The target is a putative pterin-4-alpha-carbinolamine dehydratase from bacteria. Its binding site centres on a proline-rich loop and the helix that follows, with a few residues from elsewhere in the chain.

Target sequence: MSNLKDEKCVPCMGGIPPLSLAAIRTYQPEAPDWELLEEDGIQKIRRNFAFDKYPLALAFVQQVGMLAEDEGHHPVMVVEWGRVTVTWWTHKIKGLHRNDFIMAAKSDDLYQALVAN

The starting design is a 73-residue minibinder with three helices: QTPEDSEALIQLADFNPPIAERLEAGKDKELKRLMANYMIAMKADDNNPNDKTLFAALIATVRAVVDHMKRLQ

Predicted complex (target, then binder):
Amino acid sequence: MSNLKDEKCVPCMGGIPPLSLAAIRTYQPEAPDWELLEEDGIQKIRRNFAFDKYPLALAFVQQVGMLAEDEGHHPVMVVEWGRVTVTWWTHKIKGLHRNDFIMAAKSDDLYQALVAN
Amino acid sequence: QTPEDSEALIQLADFNPPIAERLEAGKDKELKRLMANYMIAMKADDNNPNDKTLFAALIATVRAVVDHMKRLQ
Repeated sequence: MSNLKDEKCVPCMGGIPPLSLAAIRTYQPEAPDWELLEEDGIQKIRRNFAFDKYPLALAFVQQVGMLAEDEGHHPVMVVEWGRVTVTWWTHKIKGLHRNDFIMAAKSDDLYQALVAN
Repeated sequence: QTPEDSEALIQLADFNPPIAERLEAGKDKELKRLMANYMIAMKADDNNPNDKTLFAALIATVRAVVDHMKRLQ
């Protein structure tokens, strides 16, 4: 289970509970820059991605958006000058699923590749 | 929390898709019982996450579900 960024999201059916806090703690080292938060009783993970050029921020949003479409799992994104905020959670279970950590790891990889150039 | 505990939690998460499928089908009454036990222990541990007795109880329920799913493979 050591390379979440290489895994594919699976369809999430309702009727299972969200990840326990204990399980979230096992995934957090794989997405260390992602903050665990709770909004309206729903646990989510969020990261702010920094940019010094707005067109690069827009390119990142497009890359994450295409990733979301390919995997069938979609985030909330807020794009601002110098920052993109990405939030992952799973609506059907009103909380966190392994898919959310897969997508967080892939989002990190896209960011790393984009800003390394 | 040991590396073995972490692996059990990860294994349970890996089984989420087939667990959901079997619960929807409604024909595995043992899985339904094991998942109910897990959900009770999960809620208790989530509410008191530093309580080692509650964590041990949670892990026992996780292993029971994982072991059940492994027998079906």

All structures and binding outcomes here are computed predictions, and none comes from an assay. Substitutions are always in the binder, and each variant is made from, and compared with, the best design so far.

## Variant 1

Q: What happens with S6N, M42R and A60E, one in each helix?

A: Predicted binding is about the same, so the starting design stays. Binder M42 lies against target P17 and S20, while arginine stays by S20 and donates hydrogen bonds to the backbone of target P18 and L19. Binder N6 meets target T26 more fully than serine does, and position 60 makes no steady contact either way. Binder P49 gains a backbone hydrogen bond to target R25, but the salt bridge from binder D14 to target R98 disappears, along with contacts to target Y27 and V10. Gains and losses may cancel.

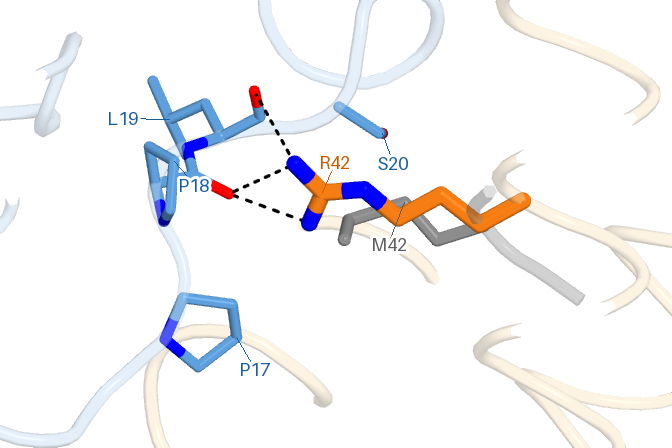
M42R beside target P17, P18, L19 and S20, with the old side chain gray, the new one orange and the target's residues blue. Throughout, dashed lines are the polar contacts of just the one model drawn; the text goes by what most predictions agree on, which may be fewer bonds.

## Variant 2

Q: How does the design fare with L9K in helix 1, Y38F in helix 2 and F55Y in helix 3?

A: It comes out behind in the prediction. Binder L9 rests on target A22, A23 and T26, binder Y38 on target P17, and binder F55 on target A22. The variant cannot be placed reliably, so its contacts are unknown. Lysine's charge may suit the small alanine side chains poorly, but either aromatic change could also matter.

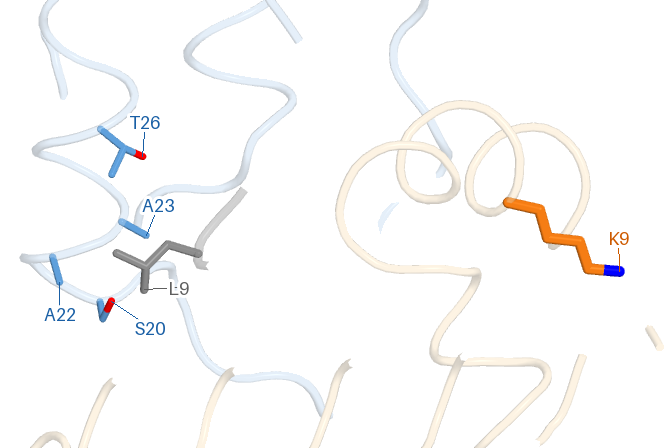
L9K near target S20, A22, A23 and T26, with the variant laid onto the earlier design's pose.

## Variant 3

Q: What follows from D14Y and E24H in helix 1, with L58V in helix 3?

A: The set is expected to reduce affinity, and the binding position becomes uncertain. Tyrosine lacks the charge that pairs binder D14 with target R98, which is one plausible cause. Binder E24, against target M13, and binder L58, grazing target A22, are replaced at the same time.

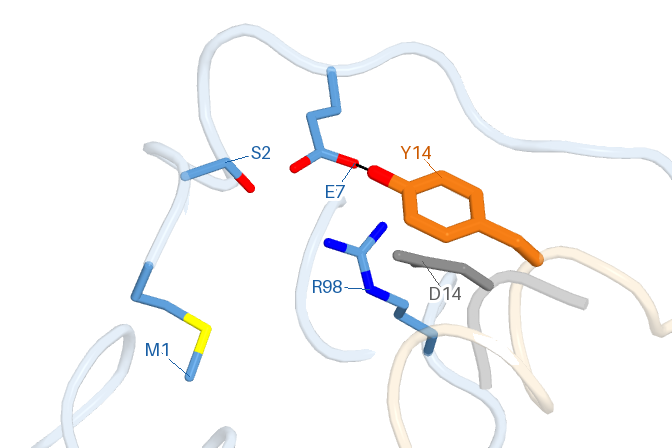
D14Y with target M1, S2, E7 and R98.

## Variant 4

Q: What is the effect of A20Y and L23R in helix 1, plus L58M?

A: This variant scores below the starting design. Binder A20 sits against target M13, while binder L23 and L58 only brush target G15 and A22, respectively. Tyrosine may need more room than alanine's place offers, though no dependable model of the complex emerges to show it.

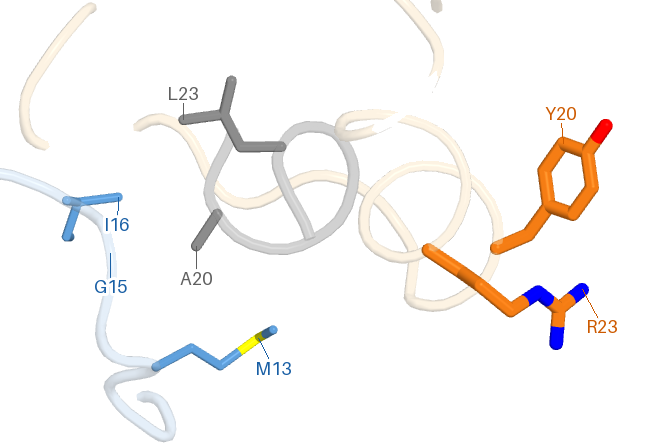
A20Y and L23R near target M13, G15 and I16, overlaid on the earlier design's pose.

## Variant 5

Q: How does binding respond to N48A in a loop, with F55L and L58E in helix 3?

A: The combination is predicted to improve binding greatly and becomes the best design so far. Where binder L58 only skims target A22, glutamate forms a hydrogen bond with target S20, whose hydroxyl is a natural partner for a carboxylate. The smaller binder L55 largely withdraws from target A22, and position 48 has no steady contact before or after.

Binder Q1 now lies against target A22 and hydrogen-bonds to its backbone and to target T26. Meanwhile binder L9, A13 and P17 lose their hold on target T26, Y27 and V10, respectively. The new polar contacts may explain the gain, but no single substitution can be credited.

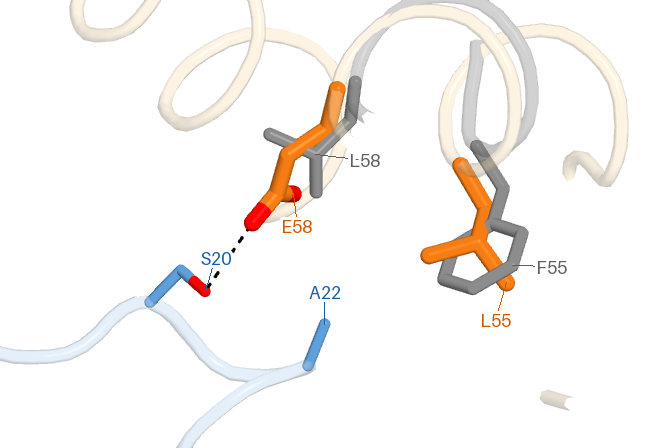
L58E and F55L beside target S20 and A22.

## Variant 6

Q: What do S6M and P17Q in helix 1 do together with E58K?

A: By the model, the variant is much less likely to bind, and its placement is unclear. In the best design so far, binder S6 hydrogen-bonds to target T26 and binder E58 to target S20. Methionine has no hydroxyl and lysine reverses the charge, so both bonds are probably at risk. Binder P17 has only faint contact with target V10 and M13 to lose.

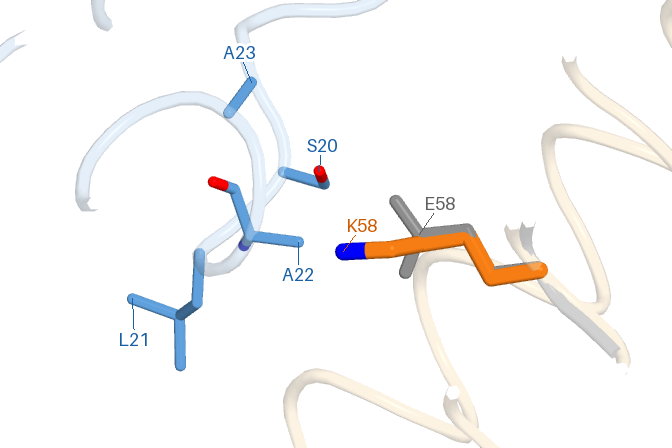
E58K near target S20, L21, A22 and A23, superimposed on the earlier design's pose.

## Variant 7

Q: What does L9H do on its own?

A: It is predicted to impair binding severely. Binder L9 covers target A22 and A23, and with histidine there the model finds no trustworthy arrangement. This isolated change suggests that the alanines' methyl groups suit a nonpolar, branched side chain better than a polar ring.

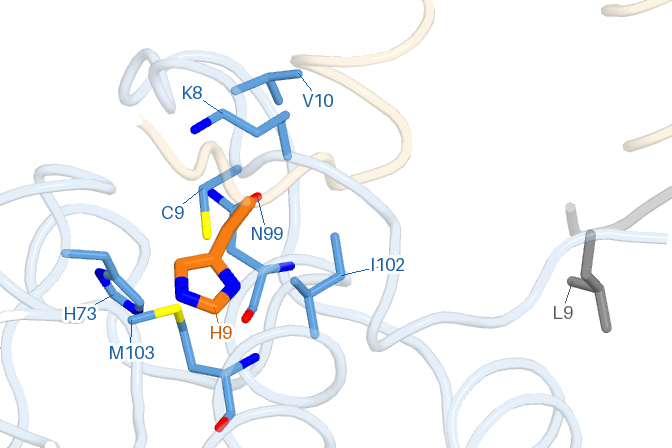
L9H, laid onto the earlier design's pose, with target K8, C9, V10, H73, N99, I102 and M103.

## Variant 8

Q: How does P17M alone, in helix 1, compare?

A: It comes out ahead in the prediction and is carried forward. The binder's proline only grazes target V10 and M13, whereas methionine settles against target P11. A longer, flexible nonpolar side chain seems to reach a surface that proline cannot. Removing proline may also help the helix.

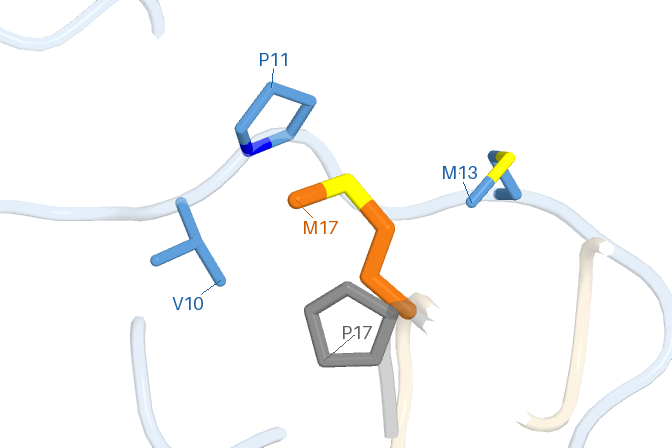
P17M beside target V10, P11 and M13.

## Variant 9

Q: What comes of Q1Y at the N-terminus, A20M in helix 1 and D46I in helix 2?

A: Together they are expected to reduce affinity sharply, leaving no reliable bound structure. Binder Q1 hydrogen-bonds to target T26 and the A22 backbone, and binder D46 to the backbone of target L21. Isoleucine's side chain cannot make such a bond, and tyrosine is shaped very differently from glutamine. Methionine also adds bulk where binder A20 meets target M13. Any of these could contribute.

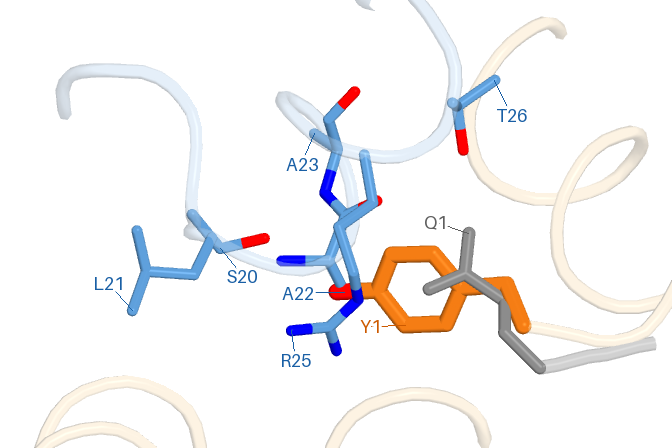
Q1Y near target S20, L21, A22, A23, R25 and T26, overlaid on the earlier design's pose.

## Variant 10

Q: What if helix 1 takes L9P, I19T and A20F?

A: The variant scores far below the best design so far, and where it would sit is unresolved. Proline removes the leucine covering target A22 and A23 and tends to break helices. Phenylalanine puts a large ring in place of the alanine against target M13. Binder I19 makes only slight contact with target I16, so its replacement is a less obvious cause.

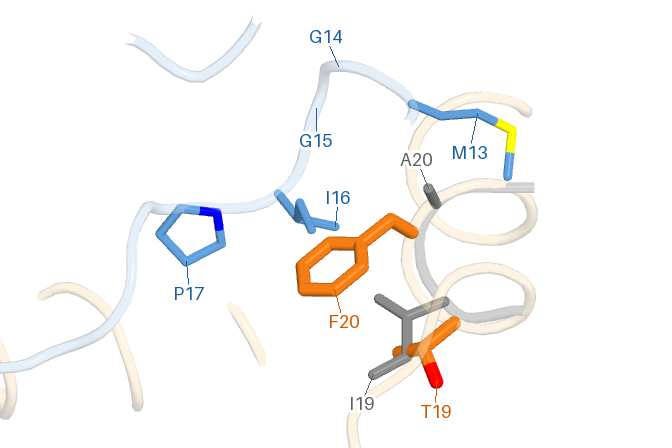
A20F and I19T near target M13, G14, G15, I16 and P17, laid onto the earlier design's pose.

## Variant 11

Q: How do L9A, D14E and E58F affect the design?

A: They make it far less likely to bind, by the model, which cannot settle on a complex. Alanine offers target A22 and A23 less surface than leucine, and phenylalanine cannot keep the hydrogen bond to target S20. Glutamate preserves the charge facing target R98 but adds length, which might disturb the salt bridge.

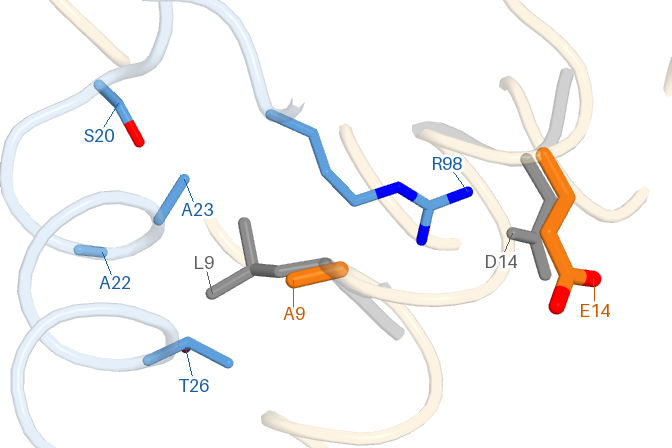
L9A and D14E near target S20, A22, A23, T26 and R98, superimposed on the earlier design's pose.

## Variant 12

Q: What results from N16E in helix 1, with M42R and D45S in helix 2?

A: The set is expected to enhance affinity, and all three substitutions are kept. Binder E16 retains asparagine's contact with target I16 and also reaches target H97, forming a hydrogen bond. Binder R42 gives up methionine's contact with target P17, stays against S20 and hydrogen-bonds to the backbone of target P18. Binder S45 loses aspartate's marginal contact with target A22.

Elsewhere, binder D46 meets target S20 and the backbone of binder P49 bonds to target R25, while binder M17, E21 and M35 lose contacts with target P11, M13 and P17, respectively. M42R also appears in variant 1 without a net predicted gain, but here the salt bridge to target R98 survives. That difference may matter, although the arginine's own share is unknown.

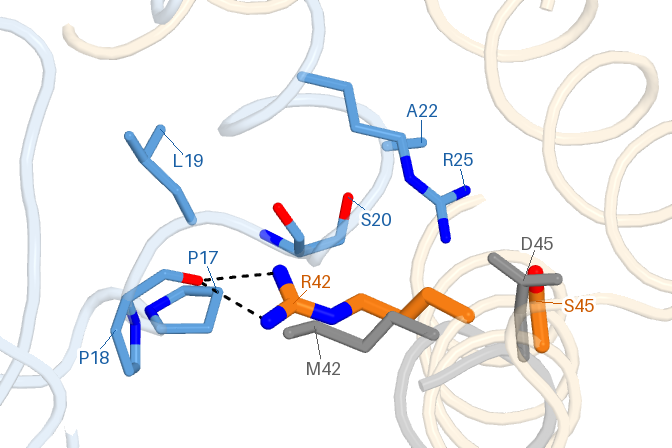
M42R and D45S with target P17, P18, L19, S20, A22 and R25.

## Variant 13

Q: What happens when Q1T and D14G join M39V in helix 2?

A: The variant falls far behind in the prediction. The shorter binder T1 only brushes target A22, R25 and T26, without glutamine's hydrogen bonds. Glycine loses the salt bridge to target R98, and valine no longer reaches target P17. Binder M17 regains target P11, evidently too little to compensate.

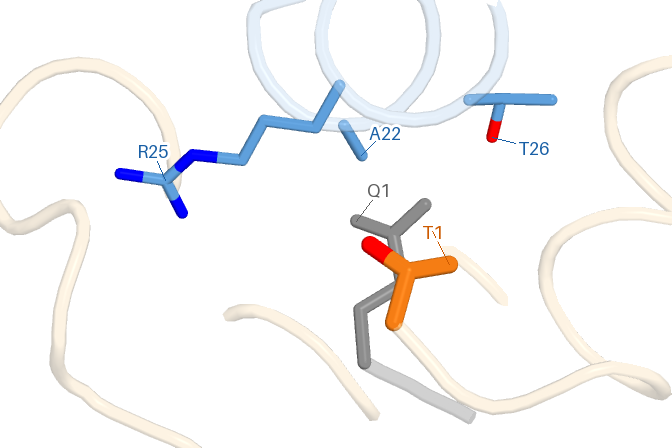
Q1T beside target A22, R25 and T26.

## Variant 14

Q: How does the design fare with A13R in helix 1, R42F in helix 2 and P49Y in a loop?

A: Binding is predicted to be greatly impaired, with no credible placement. Phenylalanine cannot donate the hydrogen bond that binder R42 gives the backbone of target P18. Binder A13 lies just within reach of target Y27 and R98, so an arginine there might repel R98. Replacing binder P49 could reshape the loop whose backbone bonds to target R25.

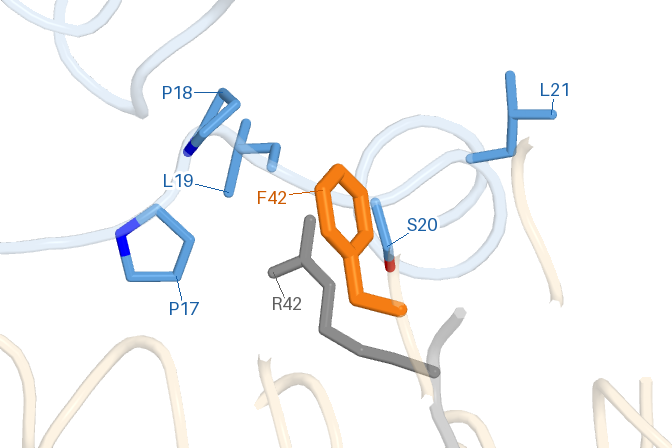
R42F with target P17, P18, L19, S20 and L21.

## Variant 15

Q: What do L9K, D14E and E16I, all in helix 1, do to binding?

A: The variant scores well below the best design so far, and its contacts cannot be assigned. Isoleucine might suit target I16 but cannot hydrogen-bond to target H97. Lysine again brings charge to the position facing target A22 and A23, and glutamate lengthens the partner of target R98. Their separate effects are unknown.

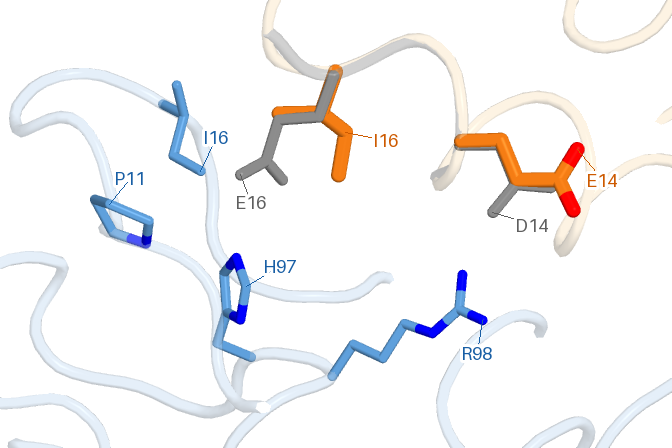
E16I and D14E near target P11, I16, H97 and R98, overlaid on the earlier design's pose.

## Variant 16

Q: What is the effect of Q1L alone?

A: It is expected to reduce affinity substantially. Leucine lies against target A22, R25 and T26, but glutamine's hydrogen bonds to T26 and the A22 backbone are gone, as is the bond from binder S6 to target T26. The side chains are similar in size, so the amide's hydrogen bonding appears to matter more here than nonpolar contact.

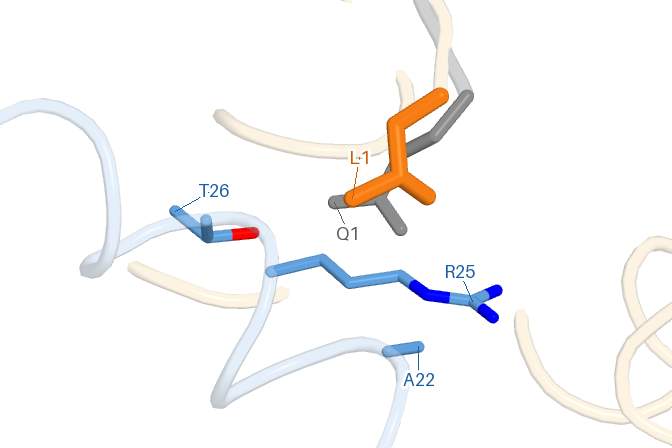
Q1L beside target A22, R25 and T26.

## The resulting design

The overall best is variant 12, which carries N16E, P17M, M42R, D45S, N48A, F55L and L58E. It comes out far ahead of the starting design in the prediction, and its interface is modelled with confidence.

Final sequence: QTPEDSEALIQLADFEMPIAERLEAGKDKELKRLMANYMIARKASDNAPNDKTLLAAEIATVRAVVDHMKRLQ

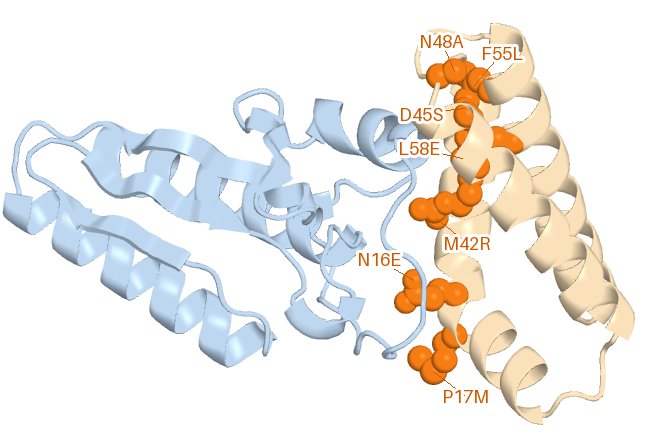
The whole final complex, with the target pale blue, the binder pale orange and the side chains that differ from the start as orange spheres.

## What the target wants

The predictions favor a nonpolar contact surrounded by well-placed polar groups. Single substitutions give the clearest evidence: leucine over histidine at binder position 9, against target A22 and A23, and glutamine over leucine at position 1, bonding to target A22 and T26. Methionine is also favored over proline at binder position 17, although its contact with target P11 does not persist in the final design.

Support for the rest comes from combined changes and the final model. Acidic side chains suit binder positions 14, 16, 46 and 58, which meet target R98, H97, the L21 backbone and S20, respectively. Binder R42 donates a hydrogen bond to the backbone of target P18, binder S6 bonds to target T26, and the backbone of binder P49 bonds to target R25. Binder I10, against target M1 and T26, and binder M39, against target P17, add nonpolar contact.

The predictions argue most directly against a polar ring at binder position 9 and against losing the amide at position 1. More tentatively, they disfavor any other replacement of binder L9, altering D14, putting bulky residues at position 20, or exchanging the hydrogen-bonding side chains for nonpolar ones.